Target, an HPt domain-containing protein from Paracoccaceae: MNVMQHSDIIARKIAEIRPRFLAELSVRLDRFDVLRDQIDTVADPGPLLDELMQGAHRNSGLAATLGFHELGQLSHRAELAIRDHRATARPRPTSDLLDLIDDLLGEMALILQD

Starting binder, a nanobody: QVQLVESGGGSVQAGGSLRLSCAASGSISNIRYMAWFRQAPGKGREGVAVIRRNGSYADAVKGRFTISQDNAKNTLYLQMNSLKPEDTAMYYCAASPGYPSSNFDKLQLLMSYWGQGTQVTVSS

Predicted starting complex, target first:
């Protein structure tokens, strides 16, 4: 009788979803790069920030499960900071918000360097 | 190929000022950001300042150093004021086509090009 341990089931699940997560992360980083550059030039960056927020939310869903804890933390922080910014009347993100977005993009890039 | 050349180092007494320059040349159209790092004798290389739109700084230099750039000349600057003996180090310019990080340990891993360094010596 072949009975799998709870830890073996979890490890197999992670091995199944990790390659897909990384492939999606790579595509998302390419899109984030375009959005980040456009924020510098457009009159109303709000829709661009909304798309970044949605993508950051998707990062958070599996990051902790896959052991990408810093990615999860940065993604959650960026999501909340964008939401809070969008609730104000200010169209332009602050330099602190842009730095946080850049930190997120950098973490995505570090994960994908391998 | 990107070449980075630092200049402006030298010896100065504590409380003094120096202005470092880093000239970038070669295939620079893909460079997204540049940064300054330093390495004191017997220590690891540590981040000092990074710029994309605004400067971010290590705690040890906040309020004393200012990073800036001149896009027309492809030159990065570090204005160093109120220098302390602890600022004595080889200062390196670095550049990347990738994404910046305000975490300087991560930023160092993201840099693609490095200069040869310029020595700053601050005597008490």
């Amino acid at each position: 009788m072949n009975v799998m341990q709870h830890s073996d089931i979890i490890a197999r699940k992670i091995a199944e979803i990790r390659p897909r997560f990384l492939a999606e992360l790579s595509v998302r980083l390419d899109r984030f790069d375009v959005l980040r550059d456009q924020i510098d030039t457009v009159a109303d960056p709000g829709p661009l920030l909304d798309e970044l927020m949605q993508g950051a939310h998707r990062n958070s869903g599996l990051a902790a499960t896959l052991g990408f804890h810093e990615l999860g933390q940065l993604s959650h922080r960026a999501e909340l900071a964008i939401r809070d910014h969008r609730a104000t009347a200010r169209p332009r993100p602050t330099s602190d918000l842009l730095d946080l977005i850049d930190d997120l993009l950098g973490e995505m890039a570090l994960i994908l360097q391998d | 190929q990107v070449q980075l050349v630092e200049s402006g180092g030298g010896s100065v007494q504590a409380g003094g000022s120096l202005r470092l320059s880093c000239a970038a040349s070669g295939s620079i159209s893909n460079i997204r950001y540049m940064a300054w790092f330093r390495q004191a004798p017997g220590k690891g290389r540590e981040g000092v300042a990074v710029i994309r739109r605004n400067g971010s700084y290590a705690d040890a230099v906040k309020g004393r150093f200012t990073i800036s750039q001149d896009n027309a000349k492809n030159t990065l600057y570090l204005q160093m004021n109120s220098l302390k003996p602890e600022d004595t180090a080889m200062y390196y310019c670095a550049a990347s086509p990738g994404y910046p990080s305000s975490n300087f340990d991560k930023l160092q891993l993201l840099m693609s090009y490095w200069g040869q360094g310029t020595q700053v010596t601050v005597s008490s």

The site lies on the target's helices, where acidic residues such as Asp33, Asp37, Asp99, Asp102, Asp103 and Glu107 surround Leu105, Gly106, Ala109 and Leu110. Numbering runs sequentially along each chain. Every structure and effect here comes from computation, not measurement. Each round modifies the reference, the best design so far, and is compared with it.

## Round 1

Q: Do Ser56Tyr in CDR2 and Pro100Met in CDR3 reduce binding to the target?

A: No, they greatly increase predicted binding, and both enter the reference. Ser56's hydrogen bond to target Asp99 and Pro100's packing against target Asp102 give way to glancing contacts. That does not explain the gain, and neither replacement can be credited alone.

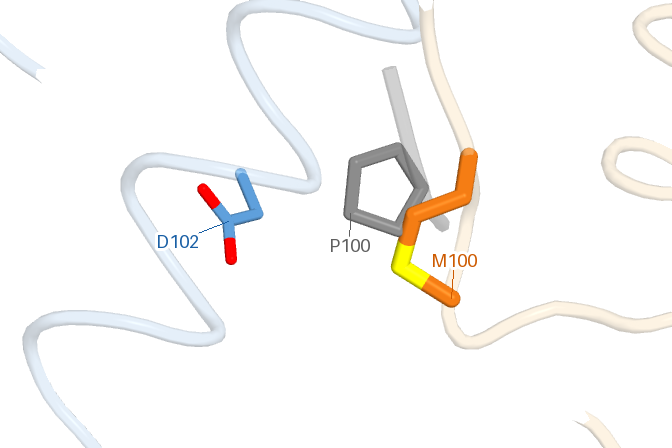
Pro100Met beside target Asp102, with the old side chain gray, the new one orange and target residues blue. In every panel, a dashed line is a polar contact in that particular model; the text counts only contacts that most of the models share.

## Round 2

Q: Does Leu110Ile in CDR3 reduce the binder's affinity for the target?

A: Yes, predicted affinity falls sharply. The binder's leucine packs against target Leu110, whereas isoleucine only grazes it, and binder Lys106 loses its packing there too. Isoleucine is equally hydrophobic but branches nearer the backbone, so shape probably matters.

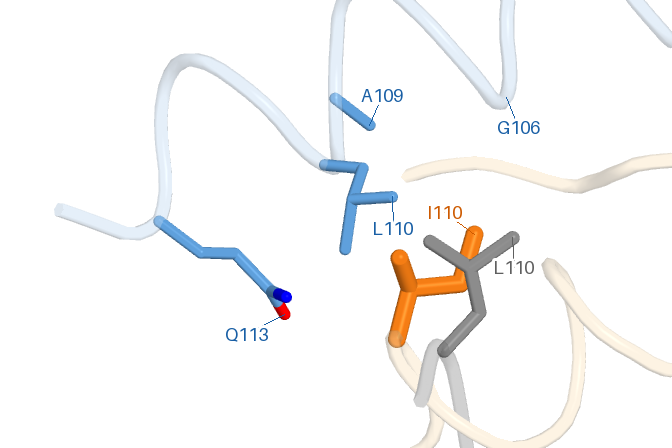
Leu110Ile with target Gly106, Leu110 and Gln113.

## Round 3

Q: Good or bad for binding: Lys106Arg in CDR3?

A: Bad, the prediction says. Lysine forms salt bridges with target Glu70 and Glu107 while lying against target Leu110. Arginine touches the same residues but loses the Glu70 bridge, and binder Arg32 loses its bridge to target Asp33. The broader charged tip may fit less well.

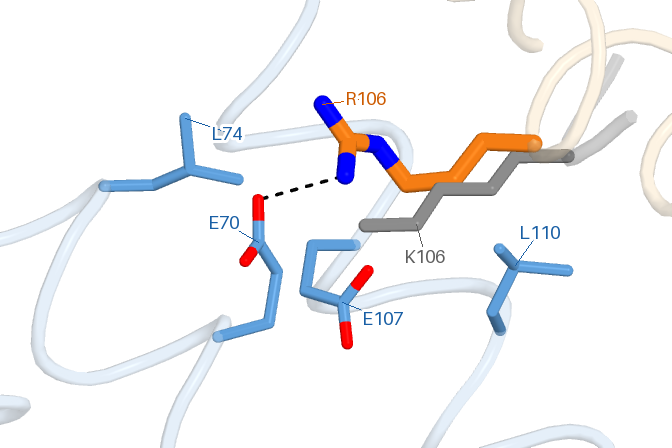
Lys106Arg with target Glu70, Glu107 and Leu110.

## Round 4

Q: Does Lys106Trp reduce binding to the target?

A: Yes, predicted binding drops steeply. The complex cannot be modelled reliably, so the new contacts are unknown. A bulky, neutral ring cannot reproduce lysine's salt bridges to the target's glutamates, which is a likely cause.

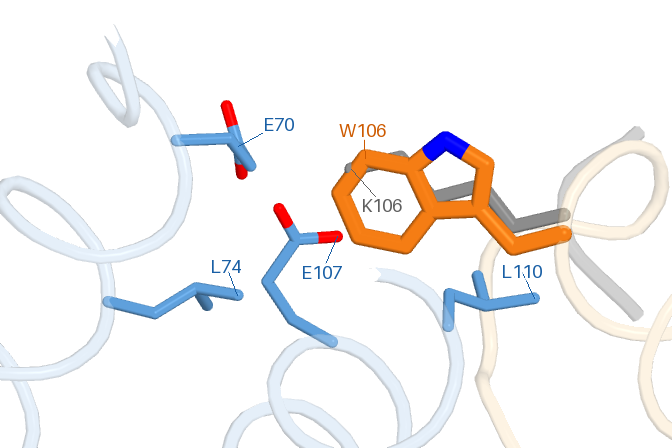
Lys106Trp with target Glu70, Glu107 and Leu110.

## Round 5

Q: Does Ser102Lys in CDR3 reduce the binder's affinity for the target?

A: Yes, it lowers modelled affinity. Serine hydrogen-bonds to target Asp103 through both backbone and side chain. Lysine keeps the backbone bond and adds packing and a salt bridge. Even with complementary charge, a long, flexible side chain may serve less well than a compact hydroxyl.

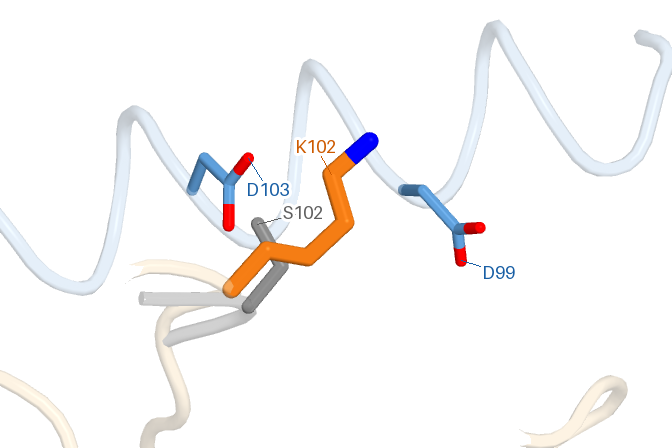
Ser102Lys with target Asp99 and Asp103.

## Round 6

Q: Good or bad for binding: Arg52Lys in CDR2?

A: Neither: predicted binding is about the same, and the reference stands. Arginine bridges target Asp99 and Asp102, while lysine keeps only the Asp102 bridge. The Asp99 pairing appears dispensable here.

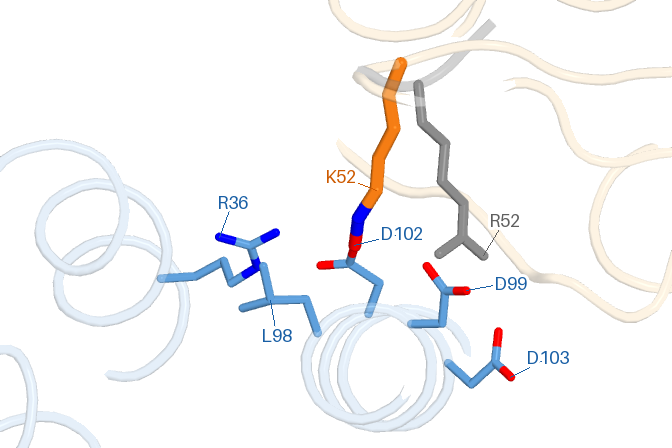
Arg52Lys with target Asp99 and Asp102.

## Round 7

Q: Does Ser102Asn reduce binding to the target?

A: Yes, it greatly reduces computed binding. Asparagine keeps the backbone bond to target Asp103 and rests against target Asp99, but the side-chain hydrogen bond disappears, as does binder Arg53's bridge to target Asp40. As with lysine, losing serine's well-placed hydroxyl may be the cost.

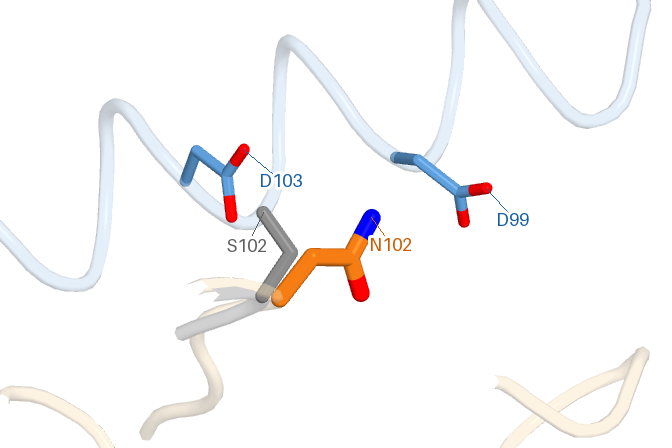
Ser102Asn with target Asp99 and Asp103.

## Round 8

Q: Does Leu110Tyr reduce the binder's affinity for the target?

A: Yes, predicted affinity is far lower. Tyrosine still packs against target Leu110, and adds packing and a hydrogen bond at the backbone of target Gly106. These contacts do not account for the loss, though the large ring may suit the surface less well than leucine.

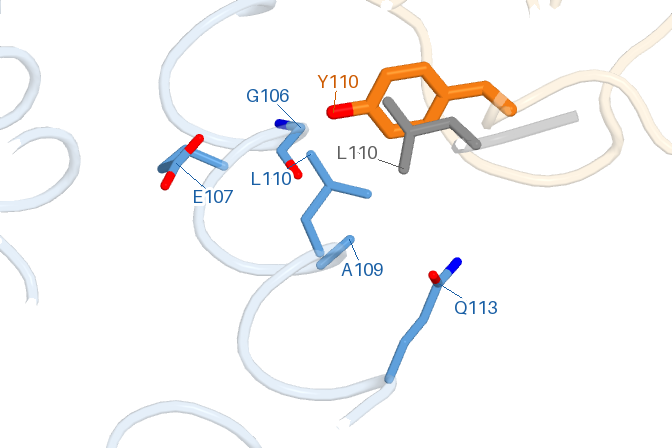
Leu110Tyr with target Gly106 and Leu110.

## Round 9

Q: Good or bad for binding: Tyr99Val with Ser101Leu, both in CDR3?

A: Very bad, by prediction, and no dependable binding arrangement emerges. Tyr99 lies against target Leu29, Leu105 and Ala109, while Ser101 only brushes target Asp103. Valine may be too short for that hydrophobic patch, or leucine too greasy beside an aspartate.

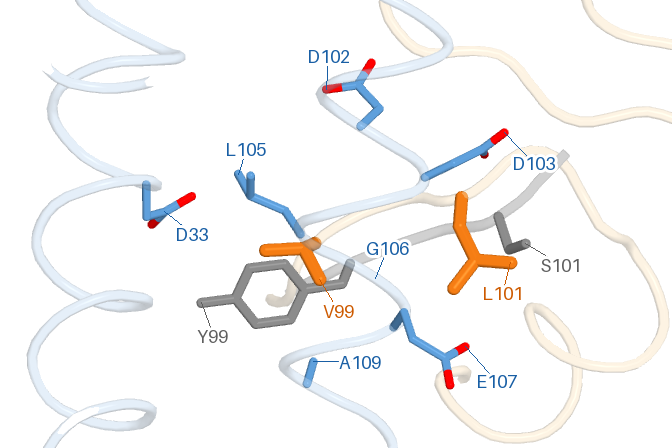
Tyr99Val and Ser101Leu with target Asp103, Leu105 and Ala109.

## Round 10

Q: Do Arg52Gly, Pro97Leu, Met100Gly and Ser101Gly together reduce binding to the target?

A: Yes, they reduce predicted binding. Gly52 gives up the salt bridges to target Asp99 and Asp102. In CDR3, position 97 stays clear of the target and the new glycines only skim it. Lost charge or a floppier loop could be responsible.

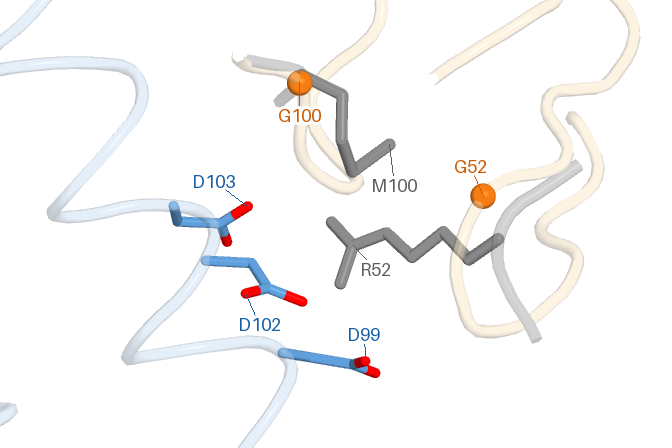
Arg52Gly and Met100Gly with target Asp99, Asp102 and Asp103.

## Round 11

Q: Do Arg52Lys, Arg53Lys, Ser101Thr and Leu109Ala reduce the binder's affinity for the target?

A: No, predicted affinity stays roughly level, and none is kept. In CDR2, Lys52 bridges target Asp103 instead of Asp99 and Asp102, and Lys53 trades a bridge to target Asp40 for contacts with target Ser95, Leu98 and Asp99. In CDR3, Thr101 remains peripheral and Ala109 loses leucine's packing on target Leu110. Gains and losses may cancel.

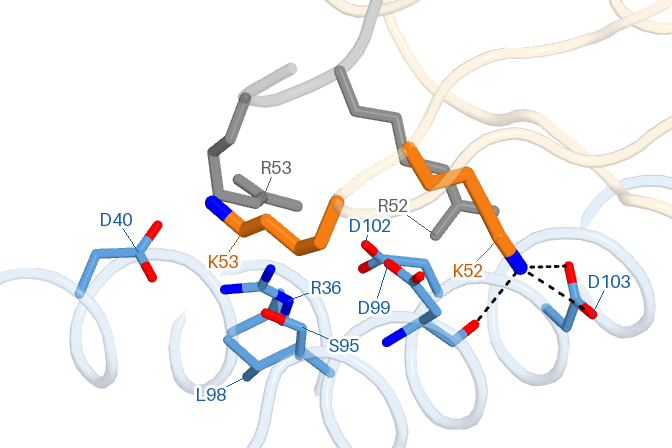
Arg52Lys and Arg53Lys with target Asp40, Asp99, Asp102 and Asp103.

## Round 12

Q: Good or bad for binding: Arg32Ser in CDR1 with Leu110Val?

A: Very bad in the model, which cannot place the binder with confidence. Serine cannot make Arg32's salt bridges to target Asp33 and Asp37. Valine branches early, like isoleucine, and may fall short of target Leu110. Either could contribute.

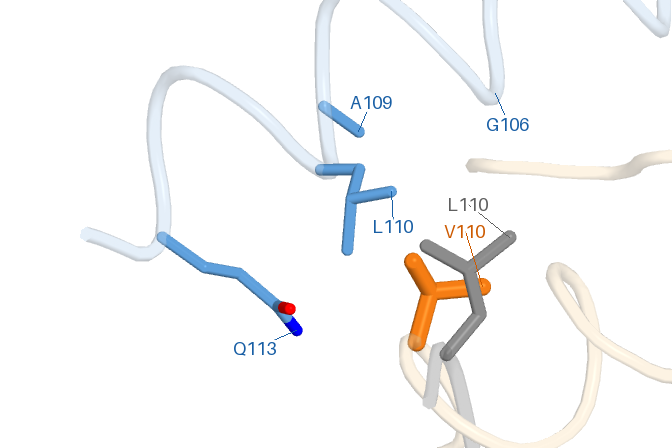
Leu110Val with target Gly106, Ala109 and Leu110.

## Round 13

Q: Do Arg52His and Lys106Tyr reduce binding to the target?

A: Yes, predicted binding is much weaker. His52 makes only faint contact, and Tyr106 packs against target Glu70 and Leu110 without lysine's salt bridges. Both positions lose their charge pairing, which packing alone apparently cannot replace.

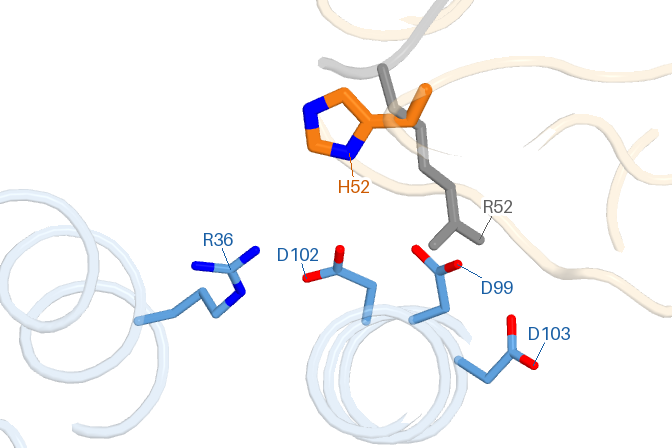
Arg52His with target Arg36, Asp99 and Asp102.

## Round 14

Q: Do Ser101Ala and Leu110Arg reduce the binder's affinity for the target?

A: Yes, computed affinity falls a long way, and the binder's position becomes uncertain. Ser101 has little contact to lose, whereas Arg110 brings charge to a spot where leucine meets the target's hydrophobic Leu110. Arginine is the likelier cause, though it is not tested alone.

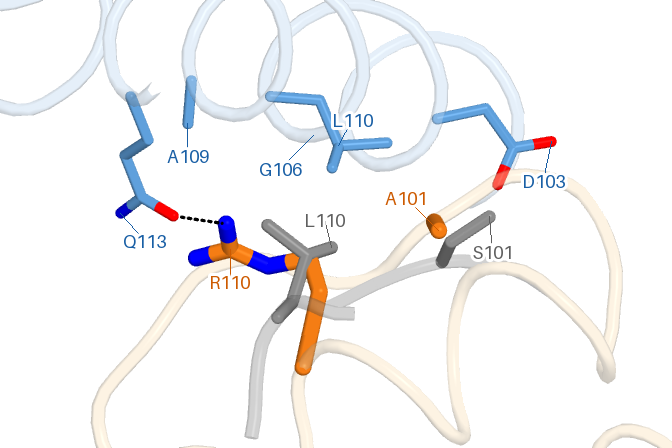
Leu110Arg and Ser101Ala with target Asp103, Ala109 and Leu110.

## Round 15

Q: Good or bad for binding: Arg32Thr, Tyr99Ala, Lys106Arg and Leu109Asn?

A: Very bad, as predicted, and the binder shifts on the target. Thr32 loses the bridges to target Asp33 and Asp37, Ala99 retains only target Leu105, and Asn109 merely grazes target Leu110. Arg106 bridges target Glu70, Asp103 and Glu107, apparently too little to offset those losses.

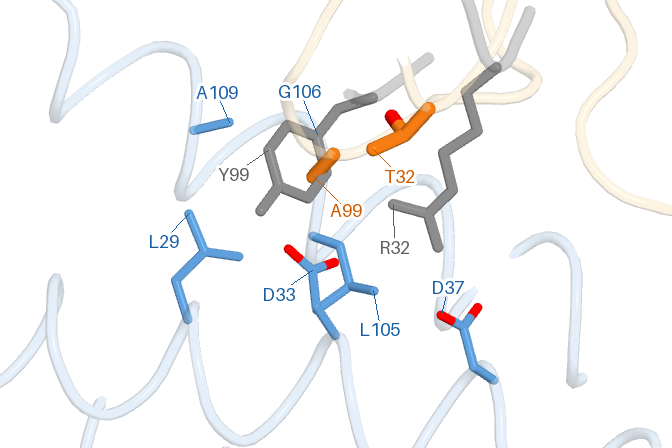
Tyr99Ala and Arg32Thr with target Leu29, Asp33, Asp37 and Leu105.

## Round 16

Q: Does Gly98Arg in CDR3 reduce binding to the target?

A: No, it increases predicted binding and joins the reference. Glycine makes no lasting contact. Arginine bridges target Asp33 and Asp37, packs against Asp33 and hydrogen-bonds to its backbone. Reaching this acidic patch seems to outweigh the bridges lost from binder Arg32 to target Asp33 and from binder Arg52 to target Asp102.

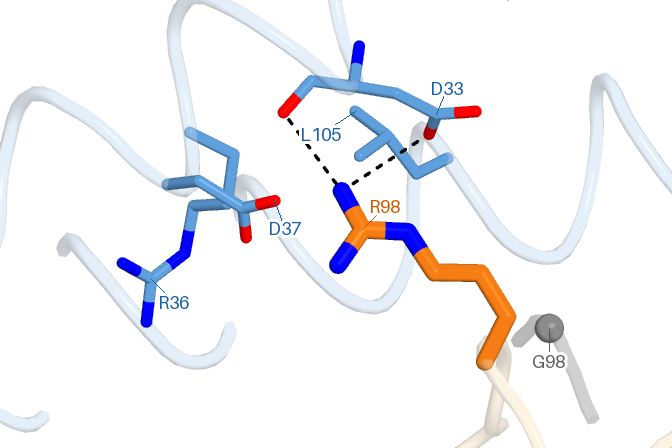
Gly98Arg with target Asp33, Arg36 and Asp37.

## Round 17

Q: Do Ser101Gly and Asp105Glu, both in CDR3, reduce the binder's affinity for the target?

A: Yes, modelled affinity drops sharply. Gly101 gains a backbone hydrogen bond with target Asp102, and position 105 stays out of contact. Binder Tyr99 moves from target Leu29 and Asp33 toward Arg36 and Asp37. The loop seems to rearrange, but the contacts do not settle why that costs so much.

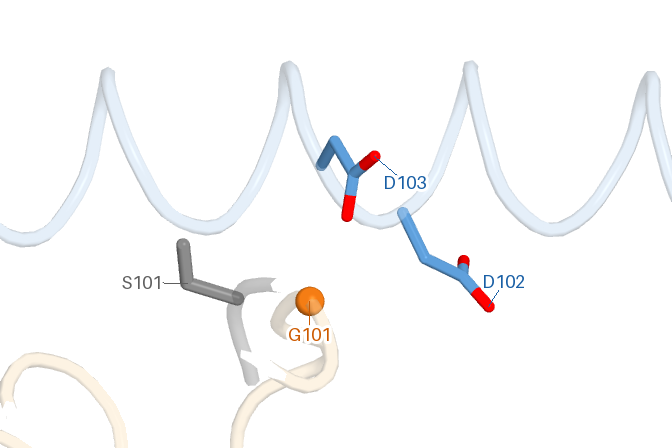
Ser101Gly with target Asp102 and Asp103.

## Round 18

Q: Good or bad for binding: Asn30Ser and Tyr33Arg in CDR1, with Arg52Ala and Arg53Gly?

A: Good, the prediction says, and all are carried forward. Ser30 stays off the target. Binder Arg33 turns tyrosine's faint touch on target Asp102 into a salt bridge, despite nearing target Arg36. Ala52 gives up bridges to target Asp99 and Asp103. Gly53 sheds a like-charge encounter with target Arg36, and its backbone bonds to target Ser95 and Asp99. Binder Arg32 regains target Asp33. Moving charge from CDR2 to CDR1 may help, but no replacement is isolated.

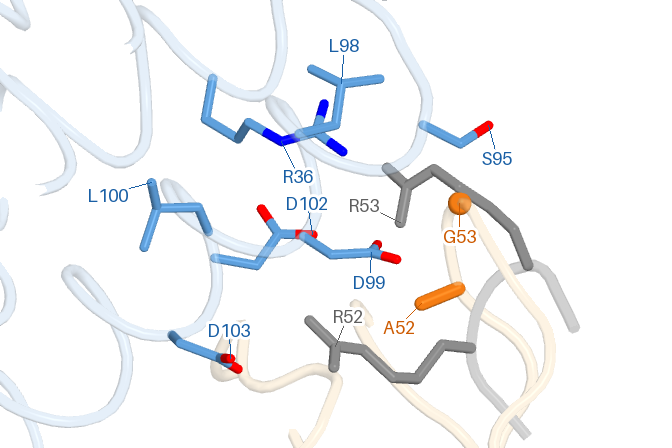
Arg53Gly and Arg52Ala with target Arg36, Ser95, Asp99 and Asp103.

## Round 19

Q: Do Ser101Gly and Met111Ile, both in CDR3, reduce binding to the target?

A: No, they raise predicted binding, and both are kept. Ser101 by now hydrogen-bonds to target Asp99 and Asp102; glycine drops these but keeps the backbone bond to target Asp103. Binder Ser102 gains hydrogen bonds to target Asp99 as binder Gly53 loses its own. Position 111 makes no steady contact either way. Ser101Gly also appears in weaker designs, so its effect may depend on context, or Ile111 may help indirectly.

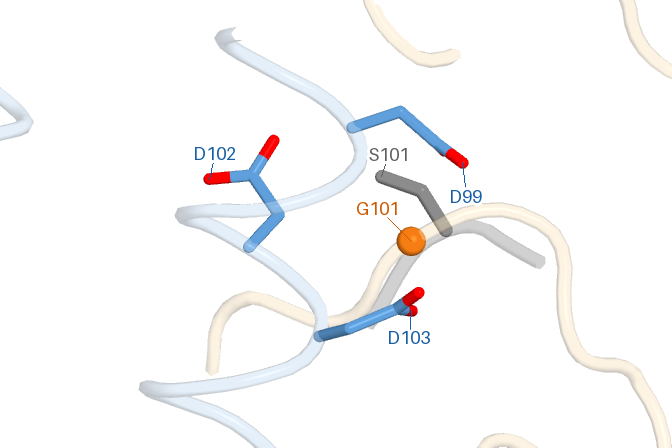
Ser101Gly with target Asp99, Asp102 and Asp103.

## The resulting design

The best design overall comes from round 19: QVQLVESGGGSVQAGGSLRLSCAASGSISSIRRMAWFRQAPGKGREGVAVIAGNGYYADAVKGRFTISQDNAKNTLYLQMNSLKPEDTAMYYCAASPRYMGSNFDKLQLLISYWGQGTQVTVSS

It carries the replacements from rounds 1, 16, 18 and 19. Its interface is modelled confidently, and its predicted binding is far stronger than the starting nanobody's.

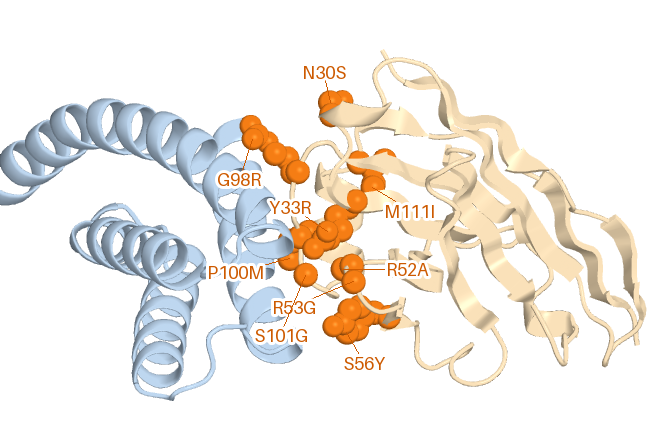
The whole final complex, with the target pale blue, the binder pale orange and side chains that differ from the start as orange spheres.

## What the target wants

The predictions favor well-placed positive charges around hydrophobic packing. Binder Arg32 and Arg98 serve the target's Asp33 and Asp37 patch, binder Arg33 pairs with target Asp102, and binder Lys106 spans target Glu70 and Glu107. The CDR2 arginines can go, at least when Arg33 arrives with their removal.

For packing, they favor leucine at binder position 110, against target Gly106, Ala109 and Leu110, supported by binder Leu109 and Met100. The large ring of binder Tyr99 covers target Leu105 and nearby charged residues, although its replacements are only tested in combination. Beside target Asp99 and Asp103, the favored loop has small residues, Gly101 and Ser102, offering backbone and hydroxyl hydrogen bonds.

The predictions argue against early-branching, aromatic or charged residues at binder position 110, arginine or aromatics at 106, and lysine or asparagine at 102. Even on this acidic surface, an extra salt bridge does not guarantee a predicted gain, and a replacement as mild as leucine to isoleucine can cost heavily.